# Side-chain substitutions in a minibinder against a Streptomyces VOC family protein

The target is a Streptomyces protein of the vicinal oxygen chelate (VOC) family, or possibly one domain of it. Its binding site consists of an exposed β-strand edge, flanked by nonpolar patches and charged side chains.

Target sequence: MAATTLDAPDAHALARFYRDLLGWPVRKEEPGWVEIAPPGGGAGLSFQTEPLYARPRWPSEHSAQQMMMHLDIEVTDLPSAVERALALGARPADSQPQDDVRVLYDPAGHPFCLFTRATAGT

Starting binder sequence: SRRLFRFFVPVGDEWVEKTVEADEDKPESEFPVRFRHGDKDVYVDTTVLIAPNGLVIKLSLIRIVN

Structure prediction before any mutation:
Amino acid sequence: MAATTLDAPDAHALARFYRDLLGWPVRKEEPGWVEIAPPGGGAGLSFQTEPLYARPRWPSEHSAQQMMMHLDIEVTDLPSAVERALALGARPADSQPQDDVRVLYDPAGHPFCLFTRATAGT
Amino acid sequence: SRRLFRFFVPVGDEWVEKTVEADEDKPESEFPVRFRHGDKDVYVDTTVLIAPNGLVIKLSLIRIVN
């Protein structure tokens, strides 16, 4: 599986955010391009500097079709994970859907969710 | 073994929770998810990644059609 790529005004800065958030080491780093992945390998995230980067606008009501990539990160302690994400440079969305999920924006404006495992599953 | 994995889909000004059942022993699994929310058709290609340290991340490509 190819790694998912995120555009940013500075790929290195955004990669450092996710490196610290996820605990995934840098696998490759060159001017304008960074890859991180879990310590044992597997699929990871790639970051690309985009000089004409614009913060994501979601959703667009004027388009007949909208496409976007989105990250959901499962955590065991949501308040602690949110506090850590904010300390690293994330910011919370103005509106939150429910108590066991938090919608945040990364430093480049990509939305992502932190949430806990389903506790009442069958 | 299998369990439910949660993910959240932004549709309009709402976040819609969805789940998929996947083998938690596989480090990477892909699922197409389709549903209608209001007057919109939503198509999600979700990849569940389970890192060696147990961290679970879901990467979703979301297409919304009015």
């Amino acid at each position: 599986m190819a790694a998912t790529t995120l555009d940013a005004p500075d790929a290195h800065a955004l990669a450092r955010f996710y490196r610290d958030l996820l605990g995934w080491p840098v696998r490759k780093e060159e001017p304008g391009w960074v890859e991180i992945a879990p310590p044992g390998g597997g699929a990871g995230l790639s970051f690309q500097t985009e000089p004409l980067y614009a913060r994501p606008r979601w959703p667009s009501e004027h388009s007949a079709q909208q496409m976007m990539m989105h990250l959901d990160i499962e955590v065991t302690d949501l308040p602690s994970a949110v506090e850590r994400a904010l300390a690293l440079g994330a910011r919370p969305a103005d509106s939150q859907p429910q108590d066991d999920v938090r919608v945040l924006y990364d430093p480049a404006g990509h939305p992502f969710c932190l949430f806990t495992r389903a506790t009442a599953g069958t | 073994s299998r369990r439910l994995f949660r993910f959240f889909v932004p549709v309009g000004d709402e976040w819609v929770e969805k789940t998929v059942e996947a083998d938690e022993d596989k480090p990477e699994s892909e699922f197409p998810v389709r549903f209608r929310h209001g007057d919109k058709d939503v198509y999600v290609d979700t990849t569940v990644l389970i890192a060696p340290n147990g961290l679970v991340i879901k990467l979703s490509l979301i297409r919304i059609v009015n």

The 66-residue binder began with its fifth strand paired along target Q66 to E74, while its first two strands faced the surface around target V101 and F115. All structures and binding effects described here were computed, not measured. Each variant was made from the best design so far, called the parent, and compared with it.

## 1. K40→R, K58→I and R63→K

Together, K40→R, K58→I and R63→K increased predicted affinity, and this variant became the parent. Binder I58 kept the backbone hydrogen bond to target D72 but gave up lysine's packing against D72 and F115. Binder K63 reached target Q65 as well as M67, while position 40 made no lasting contact either way. No single substitution can be credited.

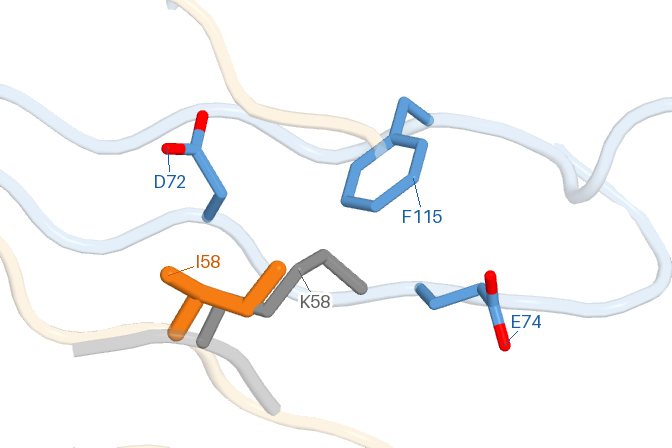
K58→I near target D72, E74 and F115, with the old side chain gray, the new one orange and target residues blue. Throughout, dashed lines are the polar contacts of just the one model drawn; a bond that most other predictions lack is treated as absent in the text.

## 2. F8→I

Predicted binding was much weaker with F8→I. In the binder's first strand, phenylalanine had rested against target D72, V101 and F115. Isoleucine preserved the backbone bond to D72 but touched target C113 in place of F115, suggesting that the contact between aromatic rings was valuable.

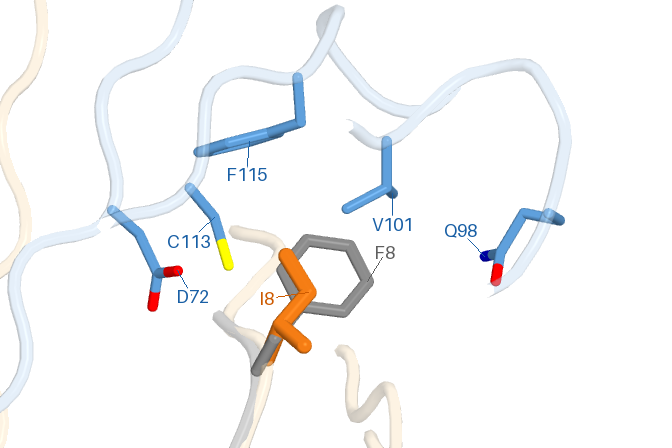
F8→I among target D72, V101, C113 and F115.

## 3. V65→N

V65→N left predicted affinity essentially unchanged, and the parent stayed. Near the binder's C-terminus, valine had only grazed target A64 and Q65, whereas asparagine hydrogen-bonded to Q65. An exposed hydrogen bond may earn little because it replaces bonds to water.

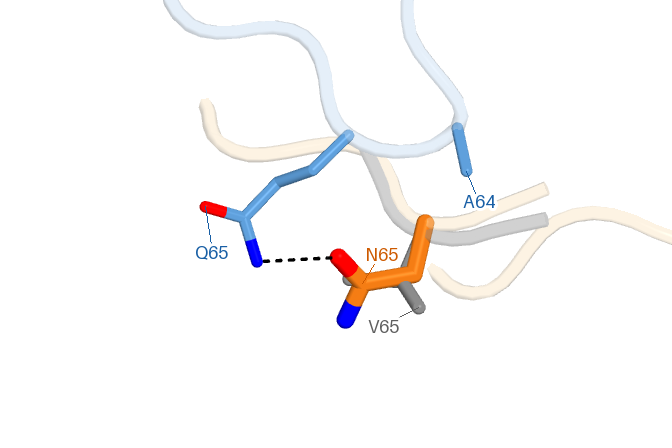
V65→N beside target A64 and Q65.

## 4. I57→L

The I57→L variant was expected to bind about as well as the parent and was not kept. This fifth-strand position still touched target W24 and I73, but exchanged target L22 for L45 and L71. The nonpolar patch apparently accommodated either isomer.

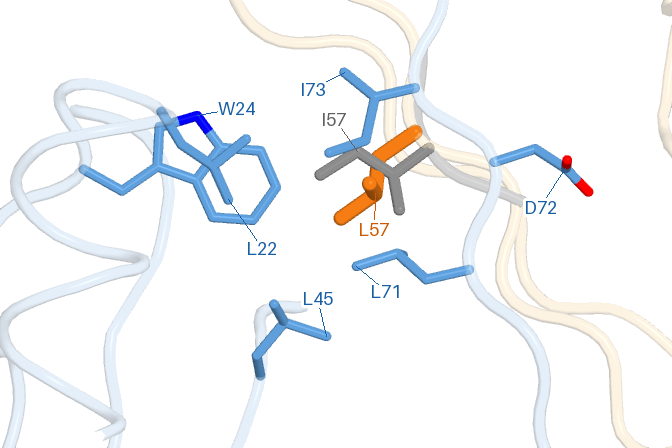
I57→L with target L22, W24, L45, L71 and I73.

## 5. F8→L

F8→L was predicted to destabilize the complex. Leucine retained the backbone bond to target D72 and the packing against V101, but no longer pressed against D72 or F115. Hydrophobicity alone seemed unable to replace a broad, flat ring.

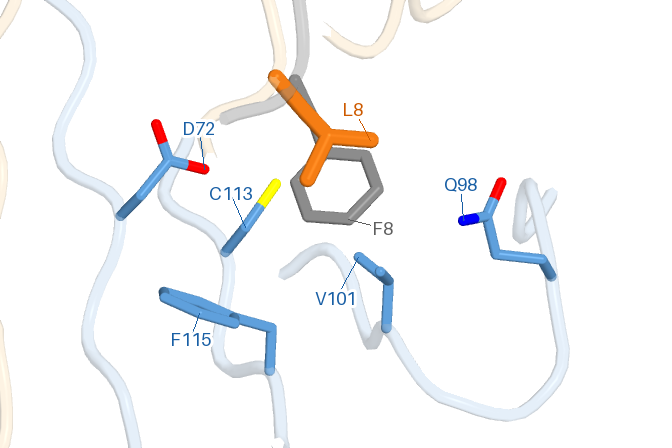
F8→L facing target D72, V101 and F115.

## 6. F8→V

With F8→V, predicted affinity decreased sharply. Valine kept the backbone bond but packed against target H70 and C113 instead of D72, V101 and F115. Binder W15 lost its own contacts with H70 and C113. Both β-branched replacements fared worse than leucine, so shape probably mattered alongside the missing ring.

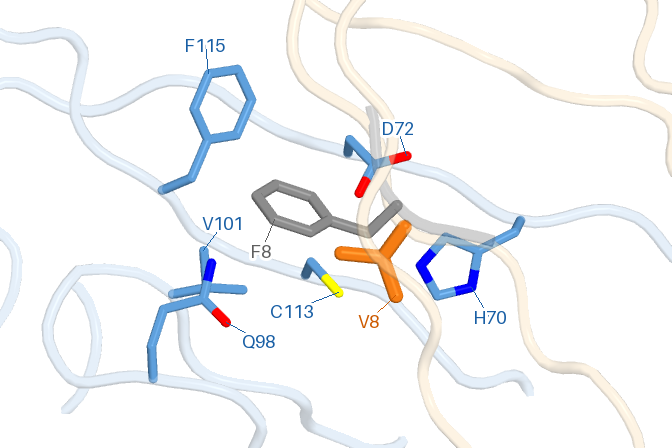
F8→V near target H70, D72, V101, C113 and F115.

## 7. F7→E, E17→I and I64→L

The combination of F7→E, E17→I and I64→L was expected to give a far weaker binder. No reliable bound arrangement emerged, so only the old contacts offer clues. Binder F7 had lain near target D72, which might repel a glutamate. Isoleucine could not reproduce the side-chain hydrogen bond from binder E17 to target Q98. Binder I64 had paired with target Q66 through the backbone.

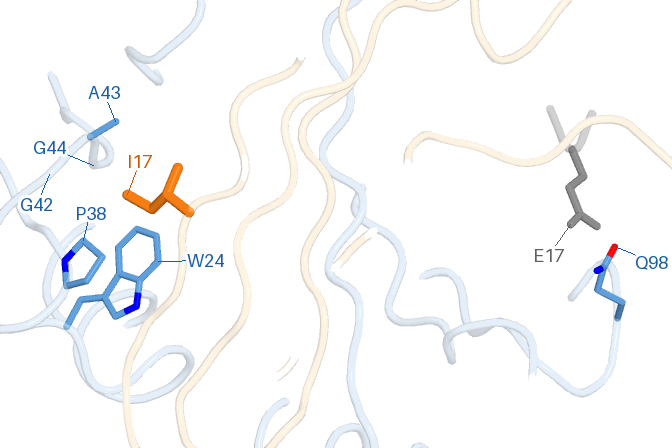
E17→I, with the variant laid onto the parent's pose and target residues including W24, P38 and Q98.

## 8. R6→S, L55→F and S60→N

Predicted affinity was much lower after R6→S, L55→F and S60→N. Serine at binder position 6 still touched target F115 but lost arginine's salt bridge to D100 and its hydrogen bond to the T116 backbone. Binder position 55 left target L22 and W24 for V75. These losses may have outweighed a new hydrogen bond from binder N60 to target D72.

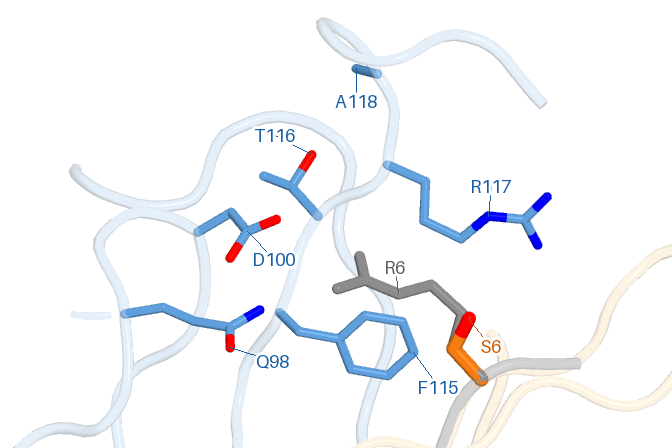
R6→S beside target D100, F115, T116 and A118.

## 9. L59→A

L59→A was predicted to stabilize the complex and was carried forward. Leucine in the binder's fifth strand had contacted target T4, M69 and L71. Alanine touched only T4, while binder I62 gained packing against target H70. The smaller side chain may have let the paired strands settle together more comfortably, even with less side-chain contact.

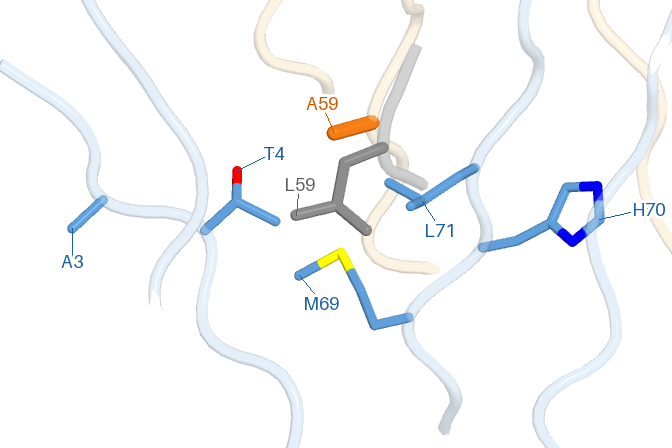
L59→A opposite target T4, M69, H70 and L71.

## 10. K18→L

Predicted binding became weaker with K18→L. Neither residue at this second-strand position engaged the target consistently, so direct contacts do not explain the result. Elsewhere, binder L55 moved from target L22 and W24 to E74 and T76, and binder A51 lost target P38, hinting at an indirect effect.

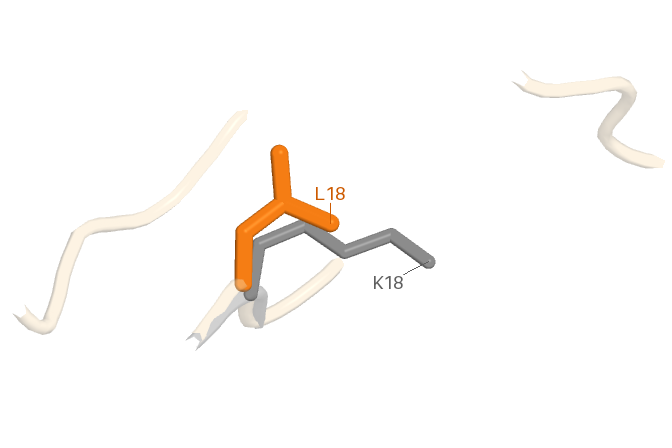
K18→L, with no target residue close enough to be drawn.

## 11. R3→K

R3→K lowered predicted affinity. Arginine in the binder's first strand had formed a salt bridge with target E74 and packed against target R117. Lysine lost both interactions yet remained near the positive charge of R117. Arginine's flat guanidinium group, which can stack on another arginine, probably suited this spot better.

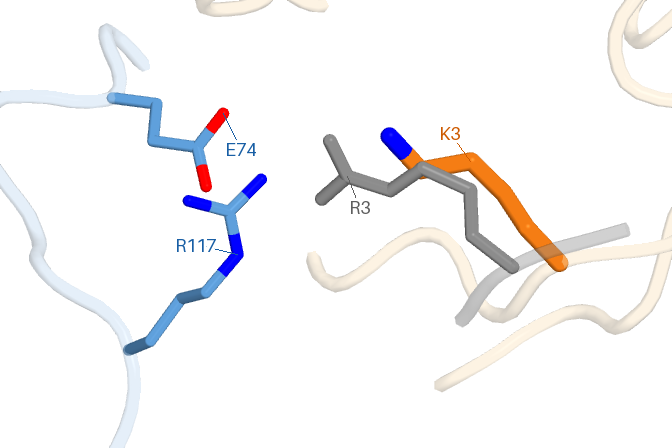
R3→K near target E74 and R117.

## 12. R6→K, D13→S and P52→L

The variant carrying R6→K, D13→S and P52→L had much weaker predicted binding. Binder K6 preserved arginine's interactions with target D100, F115 and T116. In the binder's loops, S13 remained peripheral and L52 lost proline's light touch on target P38 and P39. Some fifth-strand packing disappeared, and binder E17 approached the like charge of target D100, but the contacts do not identify the responsible substitution.

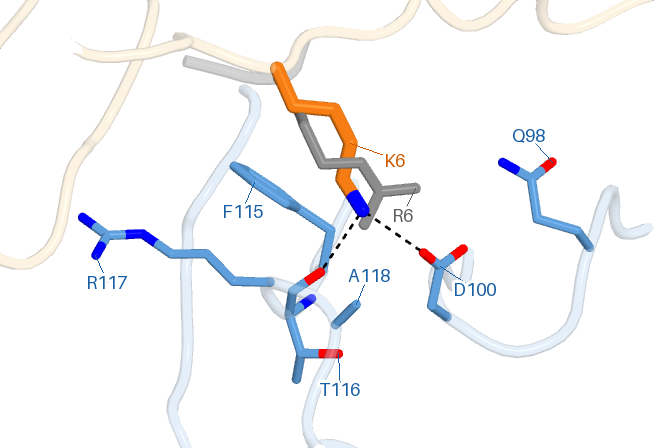
R6→K with target D100, F115 and T116.

## 13. G12→I, S60→W and N66→M

G12→I, S60→W and N66→M were together predicted to destabilize the complex severely, and the binder could not be placed with confidence. In the parent, binder G12 had skimmed target W58 and P59, while binder S60 and N66 made backbone bonds to target H70 and A64, respectively. Tryptophan may have crowded the strand pairing, or the loop may have needed glycine's flexibility.

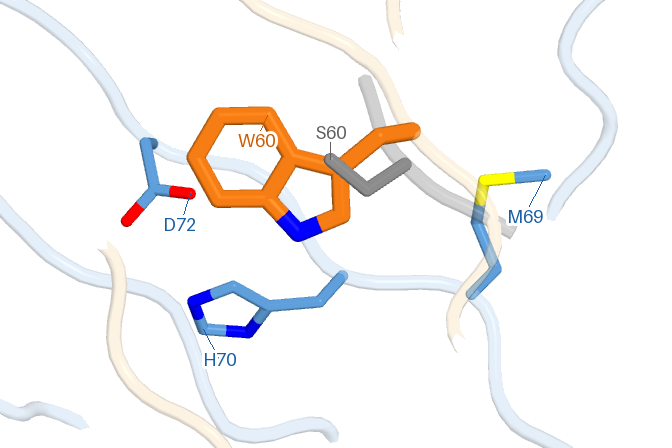
S60→W, with the variant laid onto the parent's pose beside target M69, H70 and D72.

## 14. T47→N, I57→F and K63→L

A large decrease in predicted affinity followed T47→N, I57→F and K63→L. Binder N47 gained a hydrogen bond to target T4, but binder L63 lost contact with target M67. Binder F57 touched the same residues as the tolerated leucine in variant 4, while binder A51 and L55 lost target P38 and W24, respectively. The ring's bulk may have displaced its neighbors, although its effect was not isolated.

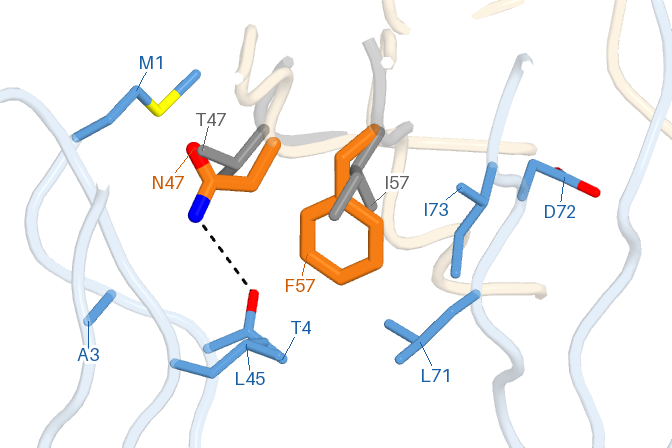
I57→F and T47→N with target M1, T4, L45, L71 and I73.

## 15. I58→Y

The I58→Y variant was expected to be a weaker binder. Tyrosine kept the backbone bond to target D72 and added packing against D72 and F115, so lost contacts cannot explain the outcome. Lysine had made those same contacts in the starting design. A compact, β-branched residue may simply suit this paired strand better.

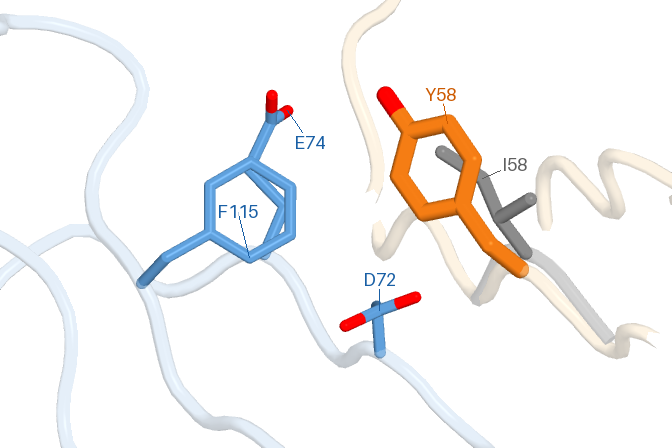
I58→Y next to target D72, E74 and F115.

## 16. R6→N, F7→Y and F8→G

Predicted affinity was lower with R6→N, F7→Y and F8→G. Binder position 6 let go of target D100, F115 and T116, and binder Y7 only brushed target D72. Glycine lost the packing and backbone bonds of binder F8. Yet the penalty was milder than for isoleucine or valine at position 8 in an earlier parent, which suggests that lost contact area was not the whole story.

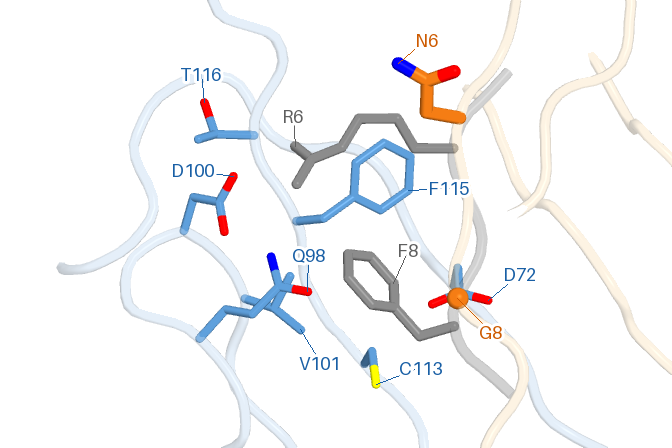
F8→G and R6→N near target D72, D100, V101, F115 and T116.

## 17. D13→E

D13→E made no appreciable difference to predicted binding and was not adopted. Both acidic side chains sat in a binder loop, in glancing contact with target P59. An extra methylene at the rim apparently mattered little.

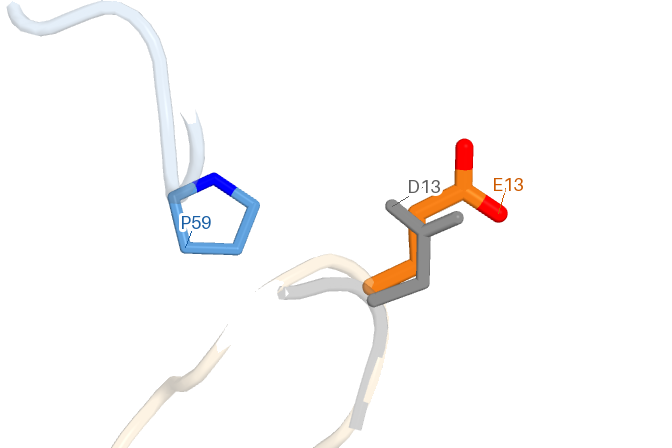
D13→E beside target P59.

## 18. L61→R

With L61→R, predicted binding was stronger, making this variant the new parent. Leucine in the fifth strand had touched target M67 and M69, and arginine kept only M69, forming no salt bridge. Elsewhere, binder G12 gained a backbone bond to target S60, and binder D13 and W15 packed against target P59 and W58, respectively. Closer engagement of that target loop may have outweighed packing lost by binder L49 and I62.

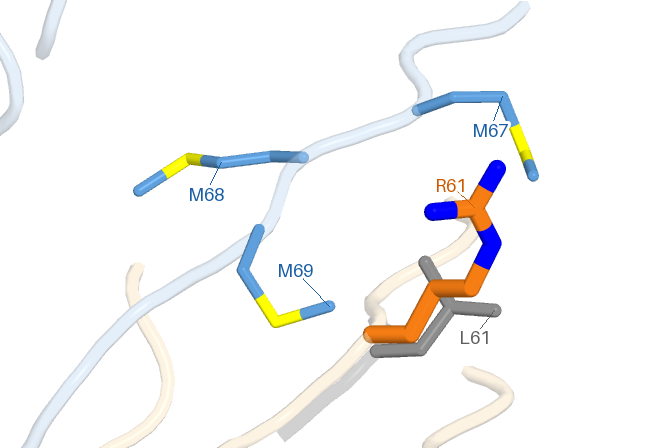
L61→R alongside target M67, M68 and M69.

## 19. W15→Y, I62→V and K63→R

Predicted affinity stayed about level after W15→Y, I62→V and K63→R, so the parent was retained. Binder Y15 kept target H70, P97, V103 and C113 but lost W58 and P111, and the new loop contacts of binder G12 and D13 disappeared. Binder positions 62 and 63 held their contacts with target M68 and M67. A smaller aromatic ring seemed adequate, at least in this combination.

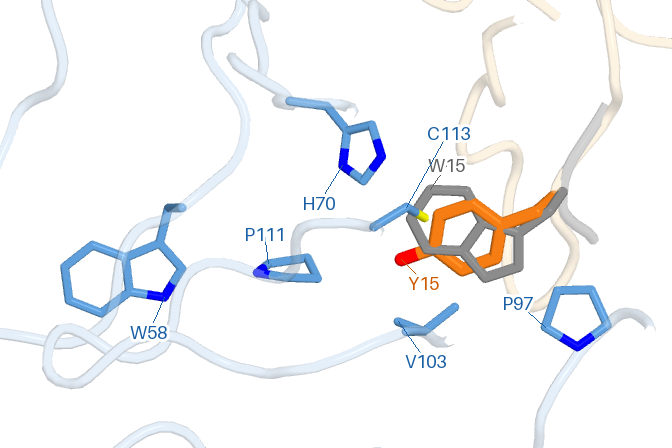
W15→Y among target W58, H70, P97, V103, P111 and C113.

## The resulting design

The best design was variant 18, which carried K40→R, K58→I, L59→A, L61→R and R63→K. Its predicted affinity was much higher than that of the starting binder, and its interface was modelled with confidence.

Final binder sequence: SRRLFRFFVPVGDEWVEKTVEADEDKPESEFPVRFRHGDRDVYVDTTVLIAPNGLVIIASRIKIVN

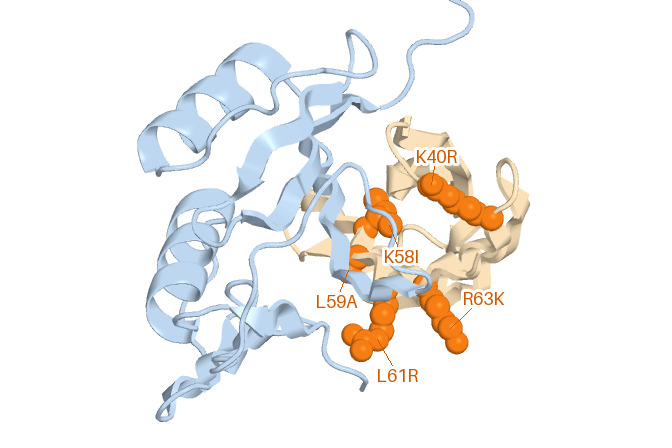
The final complex, with the target pale blue, the binder pale orange and side chains that differ from the start as orange spheres.

## What this target wants from a binder

The predictions favored a binder strand, spanning positions 56 to 64, that paired backbone to backbone with target Q66 to E74. Along it, they preferred alanine to leucine at 59, arginine to leucine at 61, and isoleucine to tyrosine at 58. Aliphatic residues suited the patch around target W24, with leucine at binder position 55 and either isoleucine or leucine at 57.

In the binder's first strand, the predictions favored F8 against target V101 and F115, and R3 against target E74 and R117. A positive side chain at binder position 6 paired with target D100, and an aromatic ring at 15 covered target H70, P97 and V103, though neither position was changed alone.

The clearest substitutions to avoid were aliphatic residues at binder position 8, especially β-branched ones, along with lysine at 3, leucine at 18 and tyrosine at 58. An acid at 7 and added bulk at 12, 57 or 60 were suspect only from combined substitutions. The changes tried at rim positions 13 and 65 were tolerated but brought no predicted gain.